# Substitutions in a minibinder designed against a LysR family regulator

The target was a LysR family transcriptional regulator from Actinomycetes, possibly represented by a single domain.

Target sequence: MEIRSLQYAVTLAEELHFGRAARRHHIATPPFGRHIRRLERELGRTLFQRSSRRVTLTPEGERFVDRARAILADINELAASLRADGGMPYAREPHRHSGPPRPCSCWGARRRST

Starting binder sequence: GQEELDNLIDMLEDIISSLDEKEFRDGGEENPRITAIKARAFAAIARGRSQVAAAGRLTRRTRRFLIRARRSIARSARRVLQ

Co-folded model of the target and the binder:
């Protein structure tokens, strides 16, 4: 079971339409549908009820999608927390502007700015 | 068994997905011809699954039914997809 399978299931739950869900992921509808069917076979559960006219969630599908949303949110939060901590510039050098810095007067004498 | 049944059903569902894509690309309005072909495909899947459940296995009769249904439904779908 891949993270992509979680993403596809969540998107399909929002769209309730295979064509629109596949478009959101920039793939054709047949491979999107195959991903969903593969996921359902792996789980041994039907997540989506299909008919010629509509798509709906099963009770199992609702539970799966709720948990999948939480998992995806945790993944995004993990990545965001690392970017926020690691993205702060070293405060000793004040240069943060466009253009290449000049090394001459920037050496040793540069002050921090607020 | 189960793997072969899954493969036969996937073939029918691939046709359904191709029809969904055509309908979406054509503006997304319901196309009664597409709806009718999809209904035939879903009915064939349901009948095949019911027969397997009743027999406890994929019988030669059910396999032949699904193969023939897929061929007939694919022919109808080709006329709409072209």
């Amino acid at each position: 079971m891949e993270i992509r399978s979680l993403q596809y299931a969540v998107t399909l739950a929002e769209e309730l339409h295979f064509g629109r869900a596949a478009r959101r992921h920039h793939i054709a509808t047949p491979p999107f549908g195959r991903h969903i069917r593969r996921l359902e076979r792996e789980l041994g559960r039907t997540l989506f009820q299909r008919s010629s006219r509509r798509v709906t969630l099963t009770p199992e599908g609702e539970r799966f999608v709720d948990r999948a949303r939480a998992i995806l949110a945790d993944i995004n939060e993990l990545a965001a927390s690392l970017r926020a901590d690691g993205g702060m510039p070293y405060a000793r050098e004040p240069h943060r502007h466009s253009g290449p810095p000049r090394p001459c007067s920037c050496w040793g004498a540069r002050r921090r700015s607020t | 068994g189960q793997e072969e049944l899954d493969n036969l059903i996937d073939m029918l569902e691939d046709i359904i997905s191709s029809l969904d894509e055509k309908e979406f690309r054509d503006g997304g309005e319901e196309n009664p011809r597409i709806t009718a072909i999809k209904a035939r495909a879903f009915a064939a899947i349901a009948r095949g699954r019911s027969q397997v459940a009743a027999a406890g296995r994929l019988t030669r009769r059910t396999r032949r039914f699904l193969i023939r249904a897929r061929r007939s439904i694919a022919r109808s779908a080709r006329r709409v997809l072209q």

All structures and binding effects described here were predicted computationally, and none was measured.

## 1. Mutant E13Q/E21P

Both substitutions lay in the binder's first helix. Glu13 packed against target Arg37 and formed salt bridges with Arg37 and Arg50, while Glu21 touched target Ala28 and hydrogen-bonded to the Thr29 backbone. The pair was predicted to weaken binding greatly, so the starting design remained the parent, the best design so far. No reliable binding mode emerged. Lost charge or helix distortion by proline could each have been responsible.

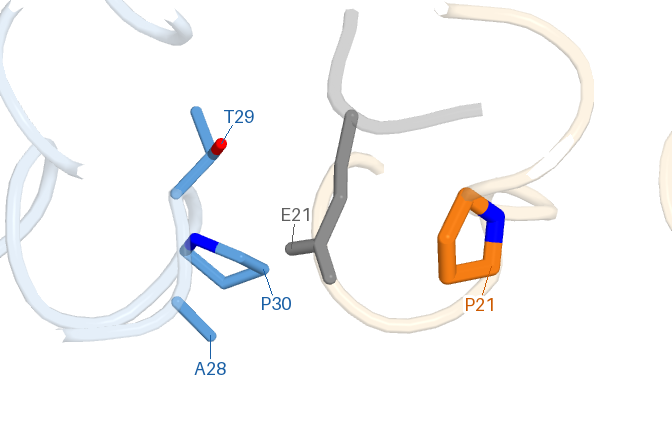
E21P overlaid on the parent's pose, with the old side chain in gray, the new one in orange and target Ala28, Thr29 and Pro30 in blue. These views use one predicted model apiece and draw its polar contacts as dashes; the text follows the consensus of the predictions, so the two can differ.

## 2. Mutant S18L/E21L

Leucines replaced binder Ser18, which only grazed target Pro30, and binder Glu21, beside target Ala28 and Thr29. Computed binding went down. The mutant could not be placed with confidence. A leucine side chain cannot hydrogen-bond to Thr29, which may have mattered, although the substitutions were not tested separately.

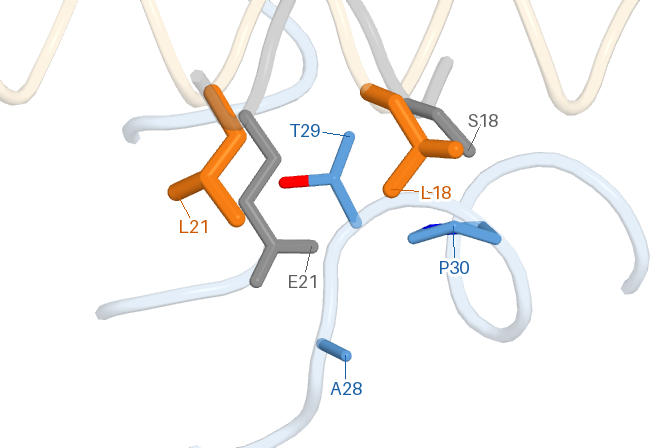
S18L and E21L near target Ala28, Thr29 and Pro30.

## 3. Mutant D20H

Asp20, a first-helix residue salt-bridged to target Arg50, became histidine. The modelled interaction got much weaker, and its geometry was uncertain. Histidine is bulkier and mostly uncharged at neutral pH, so it was probably a poor partner for the arginine.

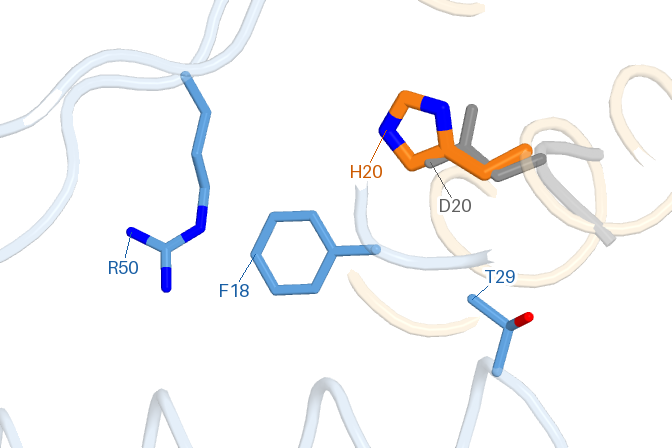
D20H with target Phe18, Thr29 and Arg50.

## 4. Mutant E13K

This substitution reversed the charge of binder Glu13, which paired with target Arg37 and Arg50. It was predicted to be severely damaging. No dependable complex was obtained, plausibly because lysine turned attraction to these arginines into repulsion.

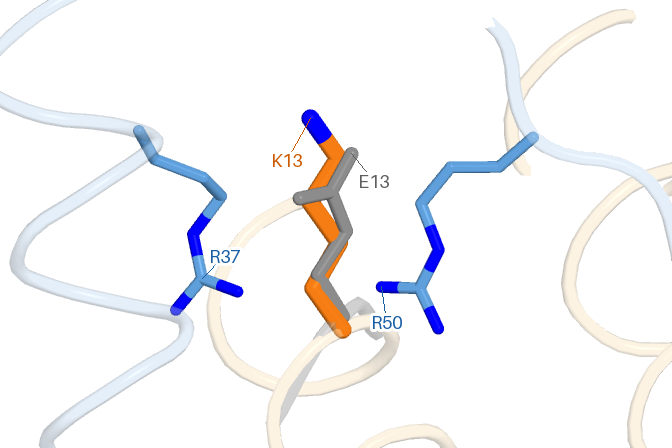
E13K beside target Arg37 and Arg50.

## 5. Mutant L5F

Phenylalanine replaced Leu5, which lay early in the binder's first helix and had no persistent contact with the target. The substitution was predicted to be tolerated, with essentially no change, and the parent was retained. Phe5 also lacked a steady partner, suggesting that this position lay outside the interface.

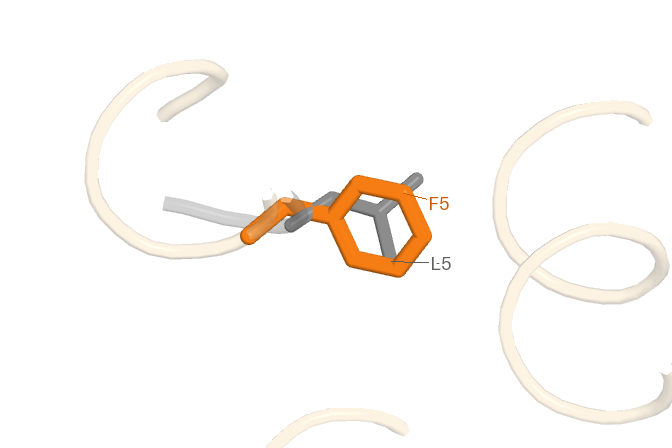
L5F, with no target residue near enough to be drawn.

## 6. Mutant E21P

Proline alone replaced binder Glu21, which contacted target Ala28 and the Thr29 backbone. The mutant came out far behind in the prediction and had no well-defined placement. Proline lacks an amide hydrogen and a polar side chain, so it probably disturbed the helix as well as the bond to Thr29. This substitution was enough to account for mutant 1, leaving the effect of E13Q unknown.

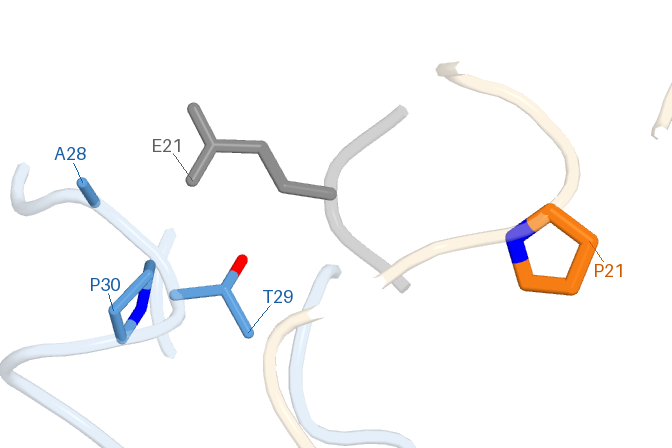
E21P overlaid on the parent's pose near target Ala28, Thr29 and Pro30.

## 7. Mutant E21Q/E30Q

Glutamines replaced binder Glu21, next to target Ala28 and Thr29, and binder Glu30, a loop residue salt-bridged to target Arg53. Together they were predicted to strengthen binding, and this mutant became the parent.

Gln21 kept the hydrogen bond to the Thr29 backbone, and also bonded to the threonine's side chain and packed against it. Gln30 exchanged the salt bridge for a hydrogen bond to the Arg53 backbone. Amides can both donate and accept hydrogen bonds, which may have suited these sites, but neither substitution could be credited alone.

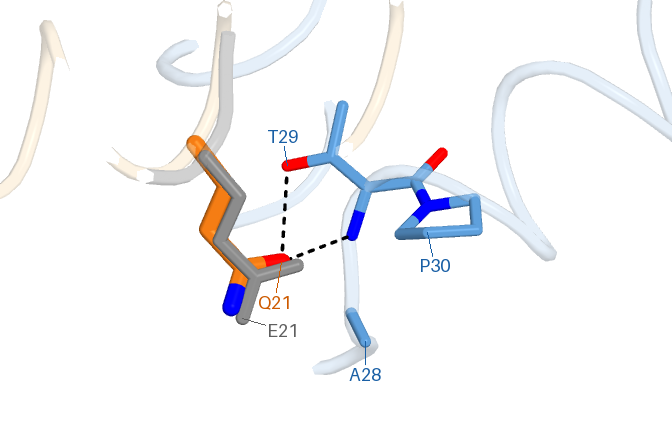
E21Q with target Ala28, Thr29 and Pro30.

## 8. Mutant S17D

Aspartate replaced Ser17, which rested against target Thr29 and Pro30 from the binder's first helix. Computed binding went up sharply, and the substitution was carried forward. Asp17 preserved that packing and added salt bridges to target Arg37 and Arg50. The gain probably came from placing a compact carboxylate within reach of arginines that binder Glu13 already engaged from a helical turn away.

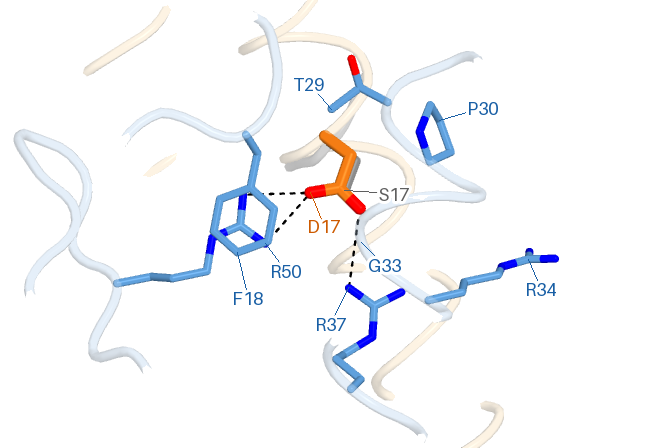
S17D among target Thr29, Pro30, Arg37 and Arg50.

## 9. Mutant D17N

The new parent's Asp17, which touched target Thr29 and Pro30 and paired with Arg37 and Arg50, became asparagine. The modelled interaction got far weaker, with no trustworthy arrangement of the chains. Because asparagine is nearly the same size but neutral, the result pointed to charge as an important property here.

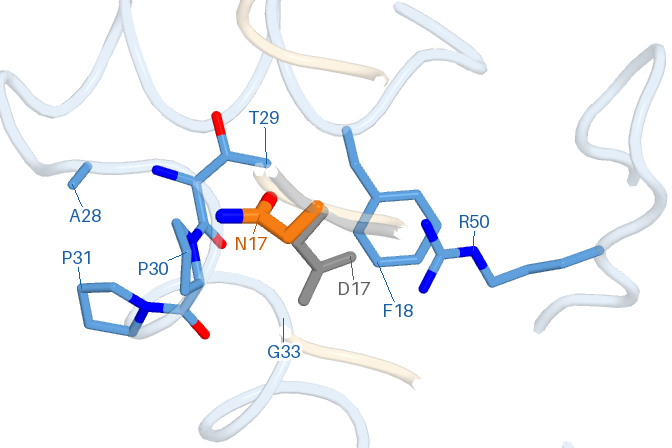
D17N overlaid on the parent's pose near target Thr29, Pro30 and Arg50.

## 10. Mutant K38T

Threonine replaced Lys38 in the binder's second helix, where the lysine lay against target Ser52 and hydrogen-bonded to its backbone. This was predicted to weaken binding markedly. The new contacts could not be established, but a short, branched threonine probably could not reach the target loop as lysine had.

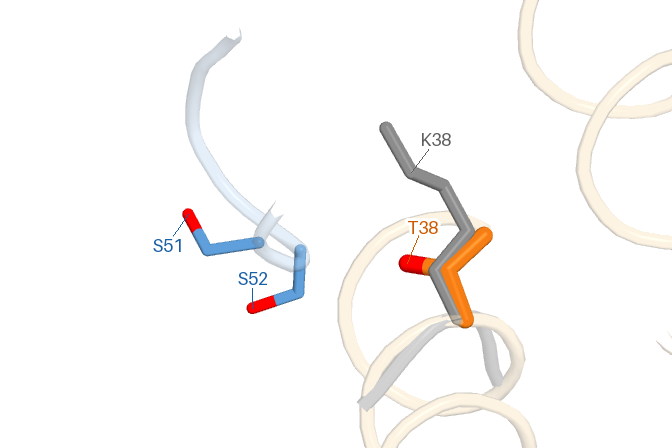
K38T overlaid on the parent's pose beside target Ser51 and Ser52.

## 11. Mutant E13I

Binder Glu13, the partner of target Arg37 and Arg50, was changed to isoleucine. Computed binding fell steeply, and the binder's position was unresolved. Together with E13K, this suggested that losing the carboxylate was costly even when no positive charge took its place.

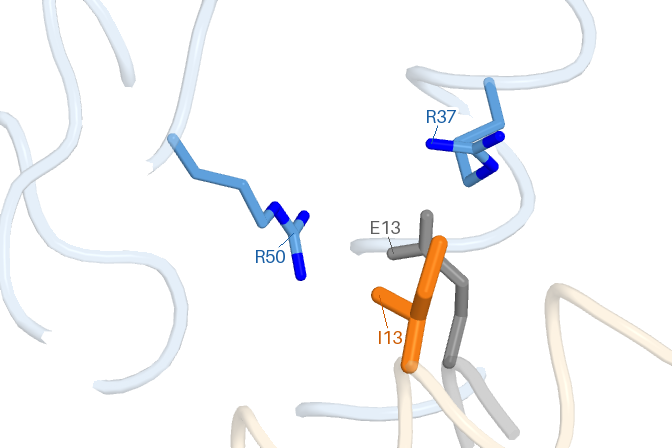
E13I beside target Arg37 and Arg50.

## 12. Mutant D10W

Tryptophan replaced Asp10, which linked the first helix to target Arg37 and Arg41 through salt bridges. The substitution was predicted to be highly damaging, and no convincing binding mode was found. Although tryptophan can stack against arginine, that apparently did not offset the lost charge or added bulk.

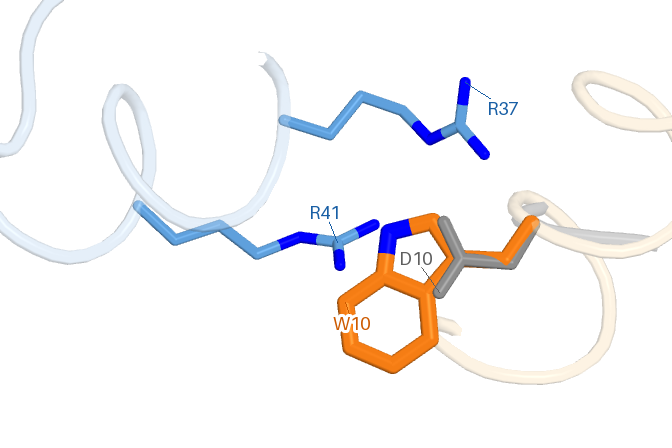
D10W overlaid on the parent's pose near target Arg37 and Arg41.

## 13. Mutant D6S/T35S

Serines replaced Asp6 in the binder's first helix and Thr35 in its second. In the parent, Asp6 met target Arg41 through packing, a salt bridge and a backbone hydrogen bond, while Thr35 leaned on target Ser52. The mutant came out far behind in the prediction.

Neither serine held a consistent contact, and the binder shifted. Binder Phe24 lost its packing against target Gly19, and binder Gln30 its bond to the target's Arg53 backbone. One or both of the original residues therefore probably helped to position the binder.

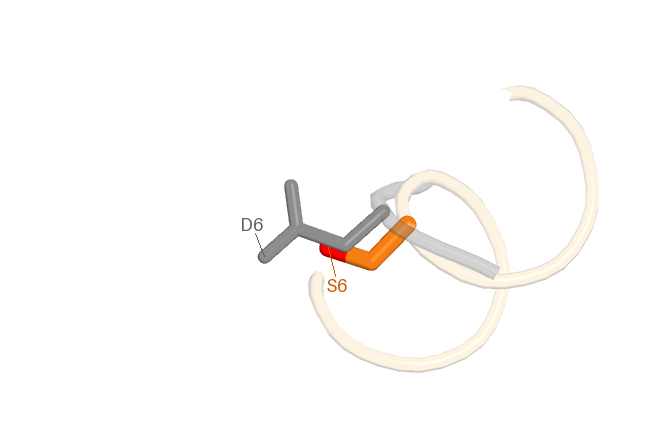
D6S, with the parent overlaid on the mutant's pose and no target residue near enough to be drawn.

## 14. Mutant D14I/T35L

Isoleucine replaced first-helix Asp14, which formed salt bridges with target Arg34 and Arg37, and leucine replaced binder Thr35, beside target Ser52. The modelled interaction got much weaker and could not be reliably described. Putting a hydrophobic group in place of an acid between arginines was a plausible cause, though L35 may also have contributed.

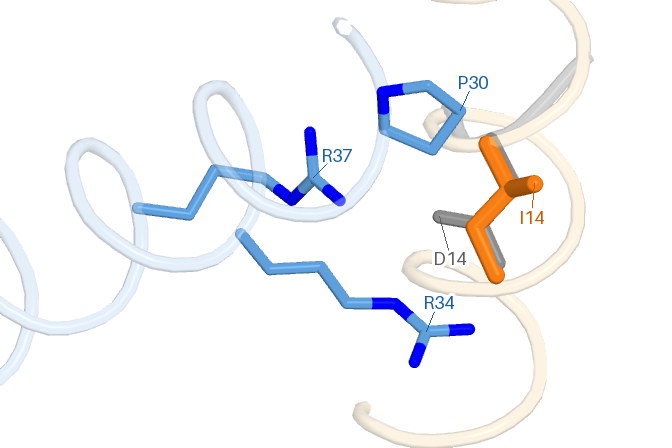
D14I overlaid on the parent's pose near target Pro30, Arg34 and Arg37.

## 15. Mutant T35D

Binder Thr35, which packed against target Ser52, became aspartate. Computed binding went down. Asp35 only brushed target Ser52 and Arg53, forming no salt bridge, and binder Gln30 lost its bond to the Arg53 backbone. Threonine's fit against this loop was apparently more useful than an additional negative charge.

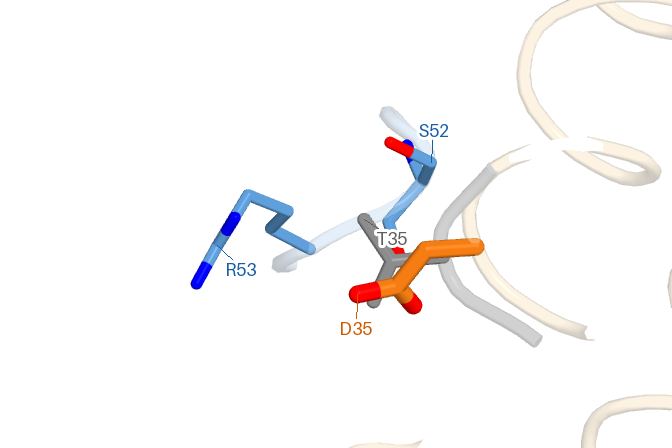
T35D beside target Ser52 and Arg53.

## 16. Mutant D14R/E23F

In the first helix, arginine replaced Asp14, the partner of target Arg34 and Arg37, and phenylalanine replaced Glu23, which scarcely reached target His17. The combination was predicted to weaken binding greatly and gave no dependable structure for the complex. Repulsion between binder Arg14 and the target arginines seemed the likelier cause, but it was not isolated.

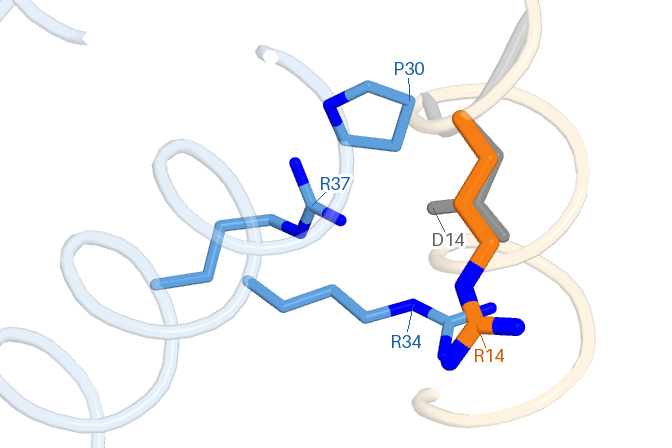
D14R overlaid on the parent's pose near target Pro30, Arg34 and Arg37.

## 17. Mutant D17E

This substitution added a methylene group to binder Asp17, which contacted target Thr29, Pro30, Arg37 and Arg50. It was predicted to be strongly damaging. Glu17 nevertheless kept the packing and salt bridges, and also packed against target Gly33 and Arg50, so the contacts did not explain the result. The longer side chain may have fitted only with strain.

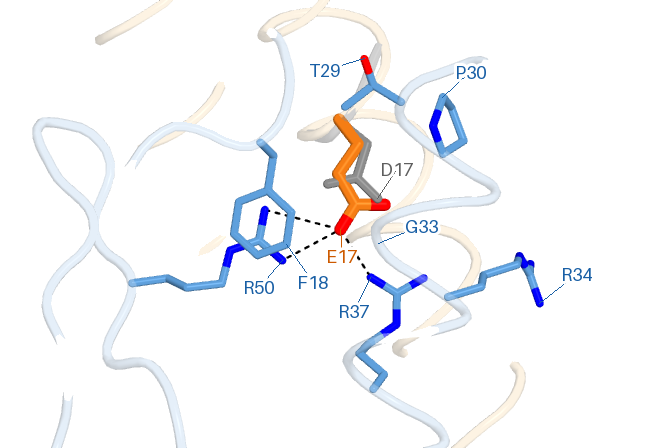
D17E among target Thr29, Pro30, Gly33, Arg37 and Arg50.

## 18. Mutant Q30W

Tryptophan replaced Gln30, the binder loop residue hydrogen-bonded to the backbone of target Arg53. Computed binding dropped substantially, and the binder's orientation was left in doubt. The large, rigid ring probably could not reproduce the bond made by the flexible amide.

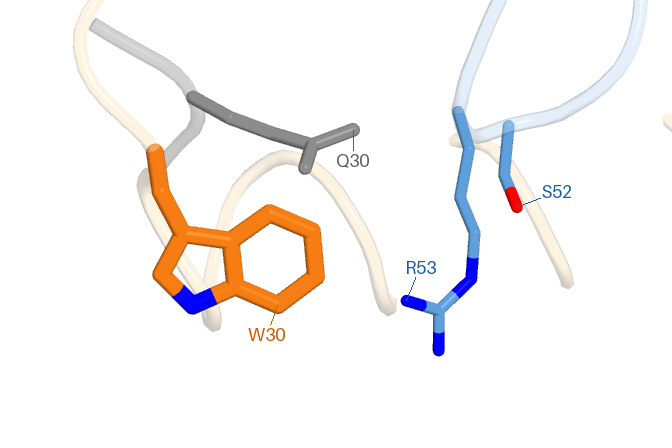
Q30W overlaid on the parent's pose beside target Ser52 and Arg53.

## 19. Mutant F24V

Valine replaced Phe24, which lay against target Gly19, Arg20 and Arg23 late in the binder's first helix. The mutant came out far ahead in the prediction and was adopted. Val24 still packed against Gly19 and Arg20 but no longer against Arg23, while binder Asp20 gained a contact with target His17. The smaller side chain may have let this end of the helix settle more closely onto the target.

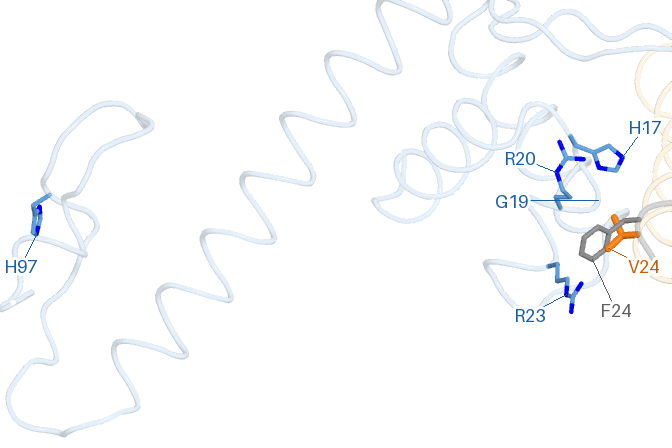
F24V with target His17, Gly19, Arg20 and Arg23.

## The final design and the target's preferences

Mutant 19 was the best design overall. It carried S17D, E21Q, F24V and E30Q, and was predicted to bind far more strongly than the starting design, through a confidently modelled interface.

Final binder sequence: GQEELDNLIDMLEDIIDSLDQKEVRDGGEQNPRITAIKARAFAAIARGRSQVAAAGRLTRRTRRFLIRARRSIARSARRVLQ

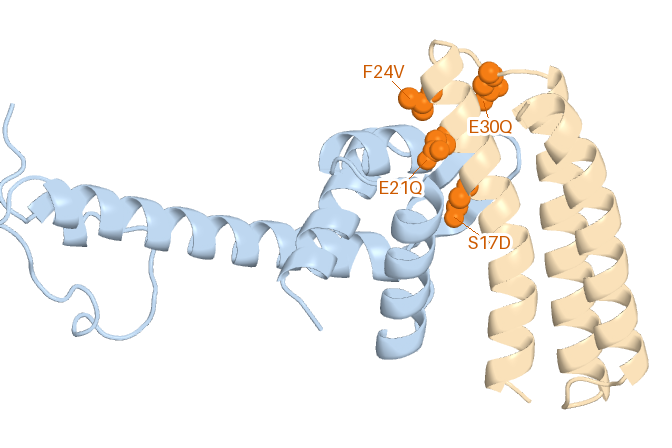
The final complex, with the target in pale blue, the binder in pale orange and the side chains that differ from the start as orange spheres.

The predictions favored an acidic face on the binder's first helix, where Asp6, Asp10, Glu13, Asp14, Asp17 and Asp20 met target Arg34, Arg37, Arg41 and Arg50. Single substitutions supported this at positions 10, 13, 17 and 20, whereas positions 6 and 14 were changed only alongside others. Position 17 appeared to need both negative charge and short length, since aspartate far outperformed serine, asparagine and glutamate.

Beyond this face, the predictions favored fit and hydrogen bonding. Binder position 24 preferred compact valine to phenylalanine against target Gly19 and Arg20. Glutamines at binder positions 21 and 30, taken together, suited target Thr29 and the Arg53 backbone. On the second helix, Thr35 and the long Lys38 held target Ser52, while binder Phe42, which was never varied, covered target Arg50, Ser51 and Ser52.

The predictions argued against neutralizing or reversing the acidic face, placing proline at position 21 or tryptophan at position 30, and shortening Lys38 to threonine. They also disfavored aspartate at position 35, suggesting that even on this arginine-rich surface an added acid helps only where its position and length suit a partner.